# Designing a nanobody against a TnsA-like endonuclease subunit

The target is a TnsA-like heteromeric transposase endonuclease subunit from Frankiaceae, or possibly one domain of it.

Target sequence: MSRHSTRRLKIRYVEAGGVDRLVLAEEAGSVAFESCRPVRVIPAYHGQRHTPGWYWSATTGGLLAYESFLERQWLTLLDFDAPVTAIATQALELHGTDVAGDWRHVPDIFTRRADGSVLIVDVKNPRRRHDPRVVQQTERTATACDRIGWAYEMVTVPPPQRYANVAWLAGYRRPLRATSRLTASITTQAATQTTVAELAAATGAPELARPVIFHLLWCQQLVCDLDTPLSERTVVRGR

Starting nanobody, numbered sequentially along its chain: EVQLVESGGGVVQPGGSLRLSCVASRITSSPYLAAWYRQTPGNQRDWLATITPNGRAYYADSVKGRFTVSRDNAKNTVYLQMNSLRPEDTALYYCRDISYDYWGQGTLVTVSS

A model of the two together, with the target as the first chain:
Amino acid sequence: MSRHSTRRLKIRYVEAGGVDRLVLAEEAGSVAFESCRPVRVIPAYHGQRHTPGWYWSATTGGLLAYESFLERQWLTLLDFDAPVTAIATQALELHGTDVAGDWRHVPDIFTRRADGSVLIVDVKNPRRRHDPRVVQQTERTATACDRIGWAYEMVTVPPPQRYANVAWLAGYRRPLRATSRLTASITTQAATQTTVAELAAATGAPELARPVIFHLLWCQQLVCDLDTPLSERTVVRGR
Amino acid sequence: EVQLVESGGGVVQPGGSLRLSCVASRITSSPYLAAWYRQTPGNQRDWLATITPNGRAYYADSVKGRFTVSRDNAKNTVYLQMNSLRPEDTALYYCRDISYDYWGQGTLVTVSS
């Protein structure tokens, strides 16, 4: 009996309607993991009133559960990431077997990209990234994802300046009402490279324009340098 | 299970416009993550555009500014408006439910004088 015949990879997931499923990894392409419920029950959070548990995603139009501030940071960055079209947290459980035995792992974040490809992201405390158990889990997960045809990344701390800017823009990620004239004005004015302050002033309604400018930066209809601090002097242009 | 049916393909002169439709059968009230692809003989299907259930649109660089994807969730229909068409846009056009990997049968677009 060859070792290949005993190394079946399976995926457990919970459908939106609550039905628990277990399928072979070869069937992954026909499952909408982004619409699945988290596979883990969130523990008795009623007594943990200070733990942030939910992130509203502009990409999905709904709430995503998270278990740490570091996870929330990466959810924010993925929600901003232009090619990401769907995000789900704890959407599936991998069931694998290797020479060290049977293993199971729930990746932190599932993402679907606009071209249909999948990126799986695990978020680890940077102090734990070299722990032998973390290394083994990362290697098992990377191997499983490669077999399925999914990209995989283990991440720790995001770039701080970029995260700070994207987190600021995330405050404007919800669509604004009744802004079509301001949007058109801002888009036209931004055809020429200009600053946030100049763009806001050119509309004649700068206090109303600023939220629209930041929303358009979140949507990436406007672009700017996210590696330096955002300010009124930040240069923006149309995408 | 979902069946996707494309329509609206045809013959058009360069510079012209077409609007493709993709109707999903057996769709519940939940909209899906919809995409448009095209394929020429002997080549892989090229991704063109994606629209999320809540209406956010994404485009490949090759069609940005000329093509617009939209949806009417009440009719379970996704559209691809194609403007400023070029002979290079001649292809079989498919819609796809990305999440479940369902594909339509395709609709042919021919751009020629």

Every structure here is predicted, and every change in binding is computed from those structures rather than measured.

## The CDR2 and CDR3 loops

Q: In the starting binder, Asn54 in CDR2 hydrogen-bonds to the backbone of target Ala58, and Asp101 in CDR3 grazes target Gly29. Is the binder predicted to bind better or worse after N54M and D101L?

A: Better. Met54 makes no lasting contact, but Leu101 rests against Gly29 and forms a backbone-to-backbone hydrogen bond with it. Binder Ser99 gains a backbone hydrogen bond to target Arg112, and binder Tyr100 reaches target Ser30 and Val31. Meanwhile, binder Leu33 and Thr52 lose touch with target Arg112 and Thr85, respectively.

Replacing a charge with a nonpolar side chain may help CDR3 settle against this target loop, though neither mutation is tested alone. This variant becomes the parent, the design on which further trials build.

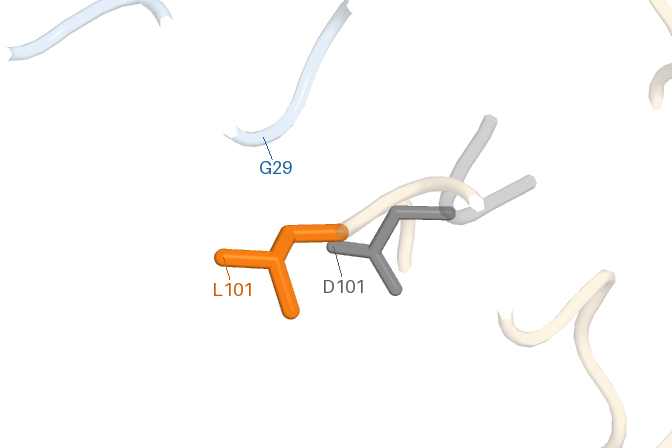
D101L beside target Gly29, with the old side chain in gray, the new one in orange and the target in blue. Here and below, any dashes link polar atoms that lie close in one sampled model; the discussion ignores those that don't recur across predictions.

Q: Binder Ser99 touches target Ala32 and hydrogen-bonds to Glu34, besides its backbone bond with Arg112. True or false: the S99L variant would outperform the parent in predicted binding.

A: False, it would fall far short, and no reliable complex emerges. Leucine is bulkier and lacks serine's hydroxyl, so it probably fits poorly beside Glu34. The parent stays.

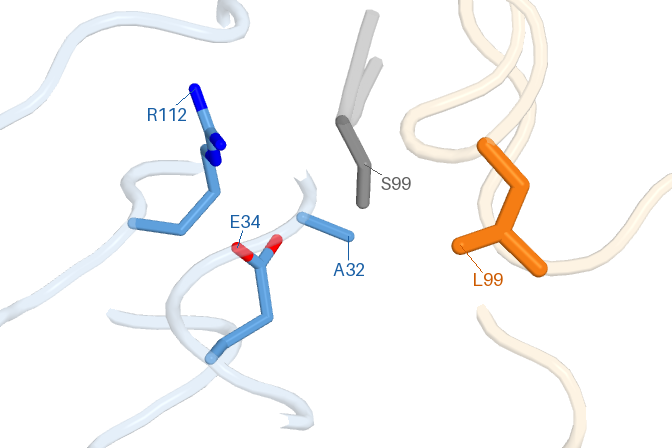
S99L overlaid on the parent's pose, with target Ala32, Glu34 and Arg112.

Q: Binder Thr50 lies against target Ala114 and hydrogen-bonds to its backbone, while binder Arg56 brushes target Ala82 and Cys219. Do T50N and R56K make the modelled binder stickier?

A: No, much less sticky, with no clear placement on the target. Asparagine can hydrogen-bond but may not match threonine's compact fit against Ala114. The lysine could also be responsible, and both mutations are dropped.

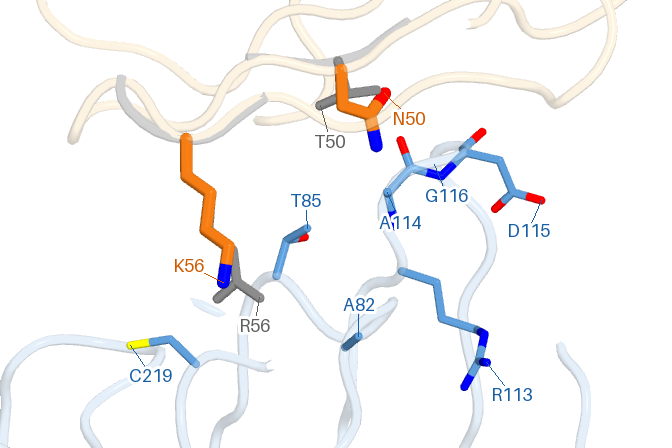
T50N and R56K overlaid on the parent's pose, near target Ala82, Ala114, Asp115 and Cys219.

## The side chains facing target Ala32 and Ala114

Q: Binder Tyr100 lies across target Ser30, Val31 and Ala32. Is Y100V a neutral change for predicted binding?

A: No, it is strongly detrimental, leaving the binder's position uncertain. Valine is probably too short to cover the stretch that the ring spans.

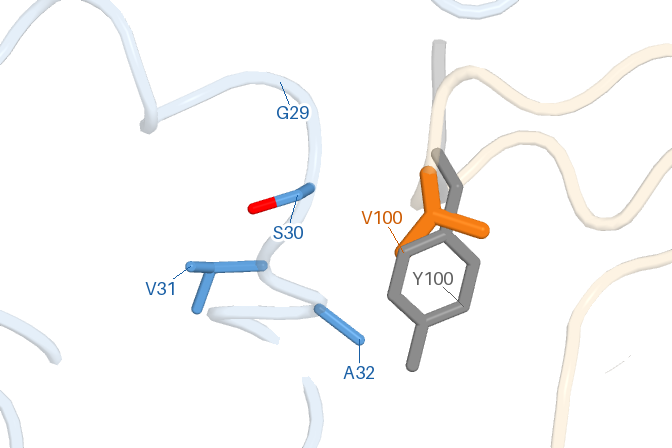
Y100V beside target Gly29, Ser30, Val31 and Ala32.

Q: The parent keeps Tyr100 on those three target residues. Would the Y100D variant be a stronger or a weaker candidate?

A: Much weaker, the prediction suggests, and it yields no dependable pose. Aspartate removes the ring and brings a charge to an uncharged patch, where shedding water is likely costly. The mutation is discarded.

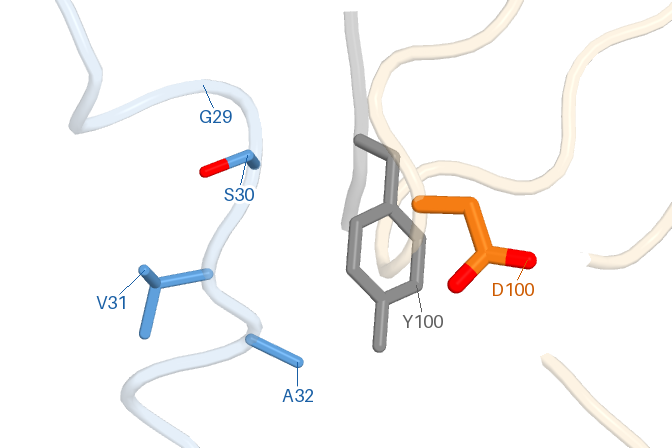
Y100D overlaid on the parent's pose, with target Gly29 through Ala32.

Q: In CDR2, binder Tyr58 rests on target Thr85 and Ala114. Is binding expected to be better or worse after Y58A?

A: Far worse, and the complex no longer takes a definite shape. Alanine's lone methyl group may offer too little surface to meet Ala114, so the parent is retained.

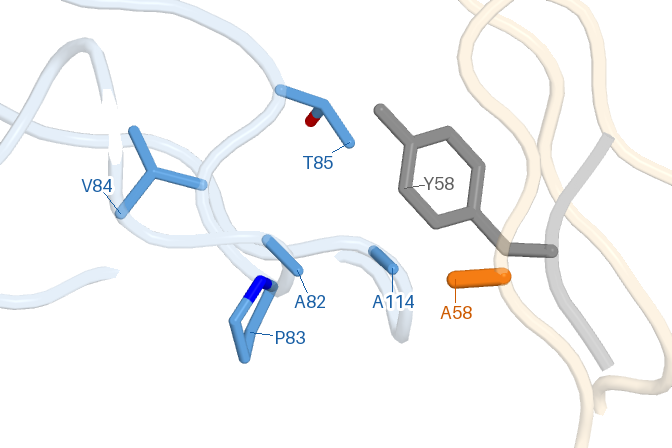
Y58A near target Ala82, Pro83, Val84, Thr85 and Ala114.

Q: Binder Tyr58 contacts target Thr85 and Ala114, and binder Ile98 contacts target Arg112 and Gly116. True or false: a variant with Y58F and I98E would outperform the parent in modelled binding.

A: False, it would underperform badly, with no convincing arrangement of the two proteins. Glutamate might seem a natural partner for Arg112, but it gives up isoleucine's nonpolar surface and puts a negative charge near target Asp115. The hydroxyl lost at position 58 could matter too. Neither mutation is kept.

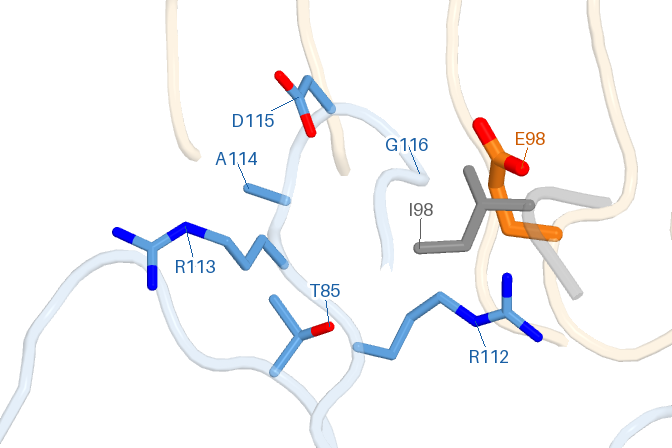
I98E overlaid on the parent's pose, near target Arg112, Asp115 and Gly116.

Q: Binder Tyr100 still covers target Ser30 through Ala32. Does Y100M make the binder stickier in the prediction?

A: No, far less sticky, and its docking is unresolved. Methionine is long and nonpolar, so those qualities appear insufficient. Together with the valine and aspartate results, this suggests that the patch suits tyrosine's broad, flat ring, which stays.

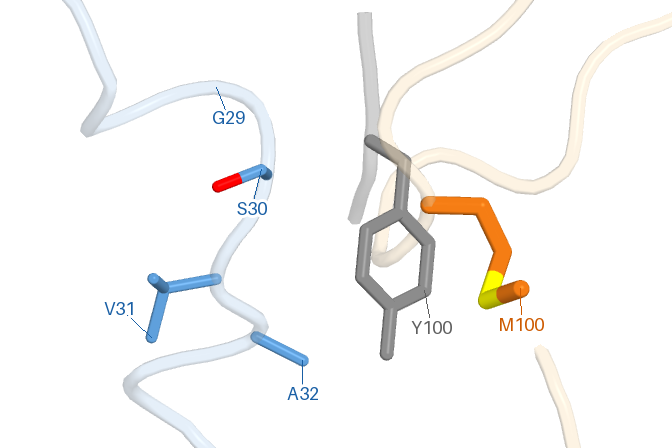
Y100M overlaid on the parent's pose, with target Gly29 through Ala32.

Q: Binder Ser99 contacts target Ala32 and hydrogen-bonds with Glu34 and Arg112. Is S99N neutral as far as computed binding goes?

A: No, it is very harmful and gives no trustworthy complex. Asparagine can donate a hydrogen bond but, like leucine, is larger than serine. The site probably needs a small side chain with its donor precisely placed, and the parent keeps serine.

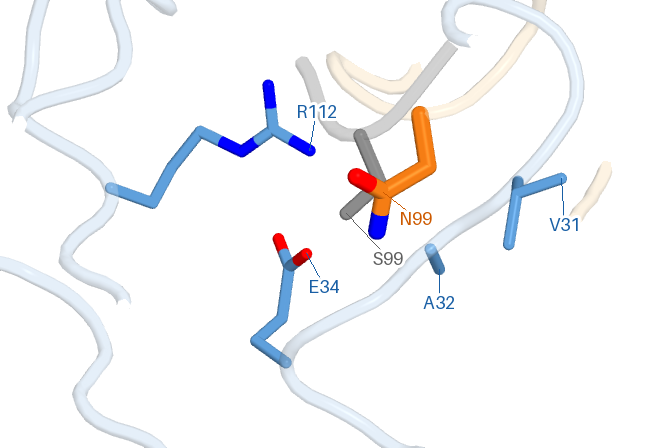
S99N overlaid on the parent's pose, with target Val31, Ala32, Glu34 and Arg112.

Q: Binder Tyr58 meets target Thr85 and Ala114, while binder Tyr100 meets target Ser30 through Ala32. Would Y58W with Y100G make a stronger or a weaker candidate?

A: A much weaker one, by prediction, with no settled binding mode. Glycine removes the side chain at position 100, which could explain the loss by itself, so little can be concluded about tryptophan. Both are set aside.

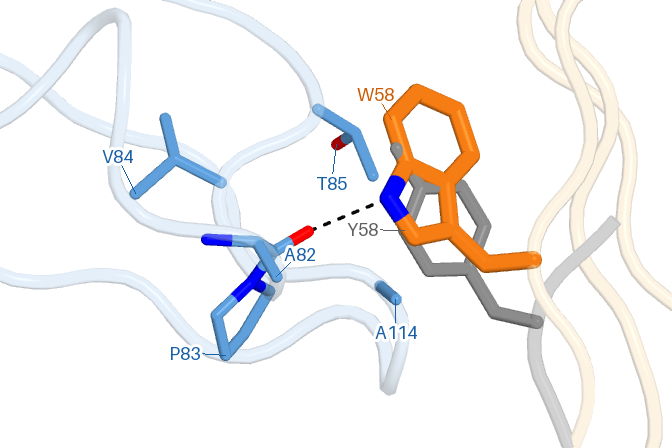
Y58W near target Ala82, Pro83, Val84, Thr85 and Ala114.

## The surface around target Thr85 and Arg112

Q: In CDR1, binder Leu33 leans on target Thr85. Is the binder predicted to bind better or worse after L33Q?

A: Far better. Gln33 keeps the contact and adds a hydrogen bond to Thr85. Threonine has both polar and nonpolar groups, and glutamine's amide likely satisfies a polar partner that leucine cannot. This variant becomes the parent.

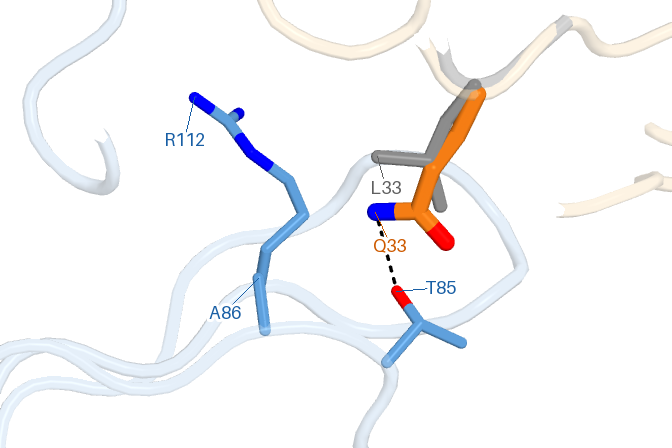
L33Q beside target Thr85, Ala86 and Arg112.

Q: In this parent, binder Tyr58 still touches target Thr85 and Ala114. True or false: the Y58N variant would be expected to bind more tightly.

A: False, it is predicted to do much worse, and its pose is unclear. A short polar amide is probably a poor partner for the methyl group of Ala114. The mutation is not carried forward.

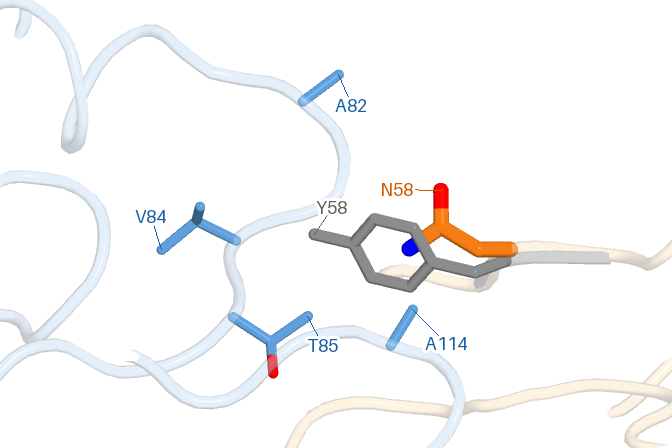
Y58N overlaid on the parent's pose, with target Ala82, Val84, Thr85 and Ala114.

Q: Binder Thr50 touches and hydrogen-bonds to target Ala114, while binder Arg56 now has no persistent contact. Do T50A and R56Y make the modelled binder stickier?

A: No, much less sticky, without a reliable fit to the target. Alanine lacks the hydroxyl for the bond to Ala114's backbone, a plausible cause. However, both trials at position 50 also change position 56, so the effects cannot be separated. The parent stands.

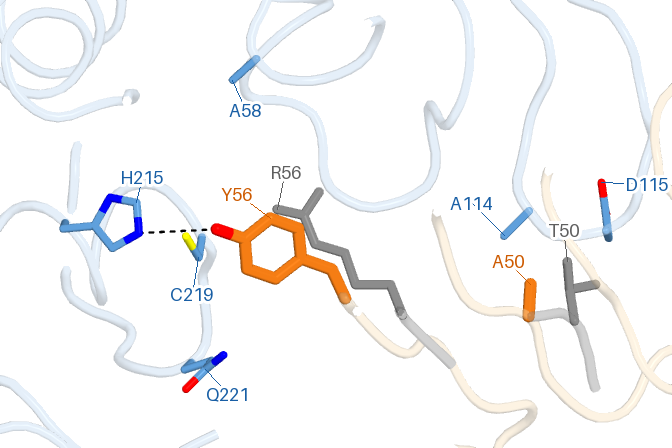
T50A and R56Y near target Ala58, Ala114, Asp115 and Cys219.

Q: Binder Ile98 sits against target Arg112 and Gly116, with a backbone hydrogen bond to Arg112, and binder Tyr100 spans target Ser30 through Ala32. Are I98Y and Y100V together neutral for predicted binding?

A: No, they are severely detrimental and leave the complex ill-defined. Y100V alone was already very damaging in an earlier parent, so a ring at position 98 apparently cannot make up for it. Neither is adopted.

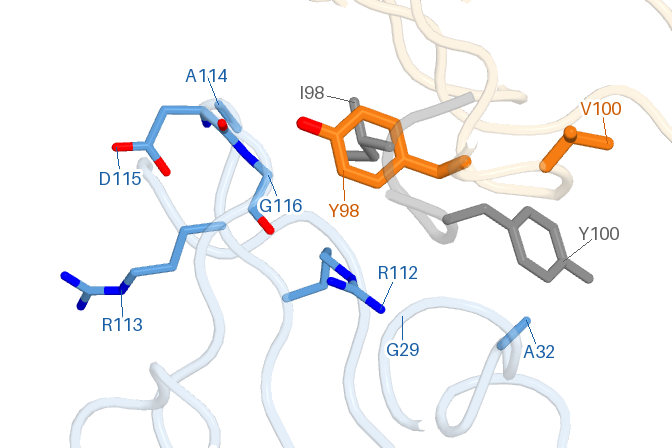
I98Y and Y100V overlaid on the parent's pose, near target Gly29, Ala32, Arg112 and Gly116.

Q: Binder Ala57 has no regular contact with the target, and binder Tyr58 rests on target Thr85 and Ala114. Would A57T with Y58V make a stronger or a weaker candidate?

A: Stronger, according to the prediction. Thr57 makes no steady contact either, and Val58 touches only Ala114. Yet binder Thr52 regains its contact with Thr85, and binder Arg56 hydrogen-bonds to the backbones of target Ala82 and Val84.

Valine may preserve the nonpolar contact that alanine and asparagine supply poorly, while leaving room for CDR2 to shift closer. Thr57 could also reshape the loop, so the credit belongs to the pair. Both are kept.

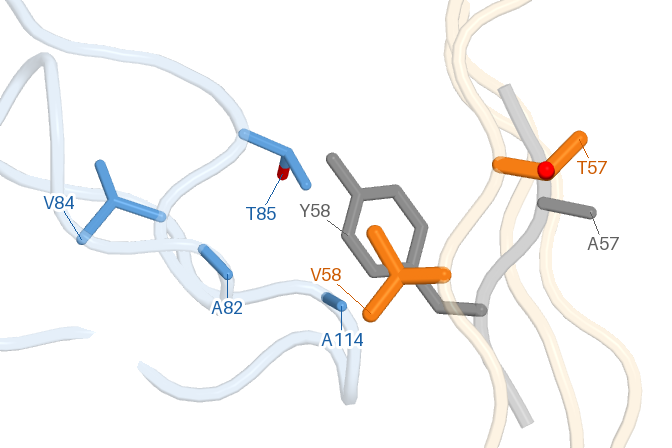
A57T and Y58V near target Ala82, Val84, Thr85 and Ala114.

## What the target wants across the interface

The best design carries L33Q, N54M, A57T, Y58V and D101L. It has a confidently modelled interface and is predicted to bind far better than the starting nanobody.

Final sequence: EVQLVESGGGVVQPGGSLRLSCVASRITSSPYQAAWYRQTPGNQRDWLATITPMGRTVYADSVKGRFTVSRDNAKNTVYLQMNSLRPEDTALYYCRDISYLYWGQGTLVTVSS

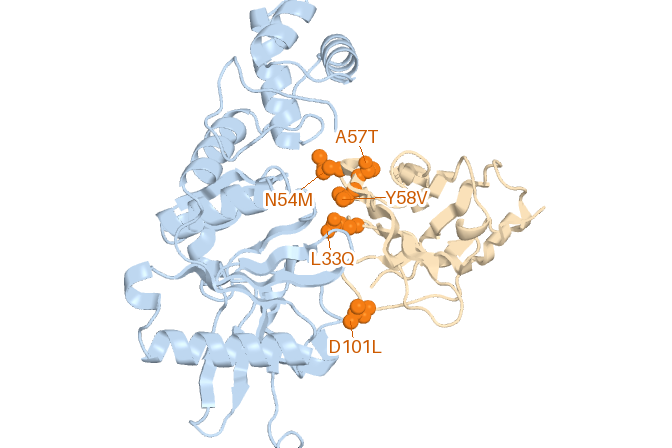
The final complex, with the target in pale blue, the binder in pale orange and the mutated side chains as orange spheres.

Along target Gly29 through Glu34, the predictions favor a small hydroxyl side chain at binder position 99 and tyrosine at 100, with Leu101 alongside. Binder Ile98 adds nonpolar contact with target Arg112 and Gly116, though it is never changed alone.

At target Thr85, they favor a side chain at binder position 33 that both packs and hydrogen-bonds, as glutamine does. Around target Ala114, they favor keeping binder Thr50 and some nonpolar bulk at 58. In the company of Thr57, valine is enough there, and binder Arg56 reaches the target backbone. The framework residues Tyr37 and Trp47, never mutated, hydrogen-bond to the backbones of target Asp115 and Ala114, respectively.

The predictions argue against enlarging binder Ser99, removing the ring of Tyr100, or placing alanine or asparagine at 58. More tentatively, because the evidence comes from paired mutations, they discourage replacing Thr50, Arg56 or Ile98.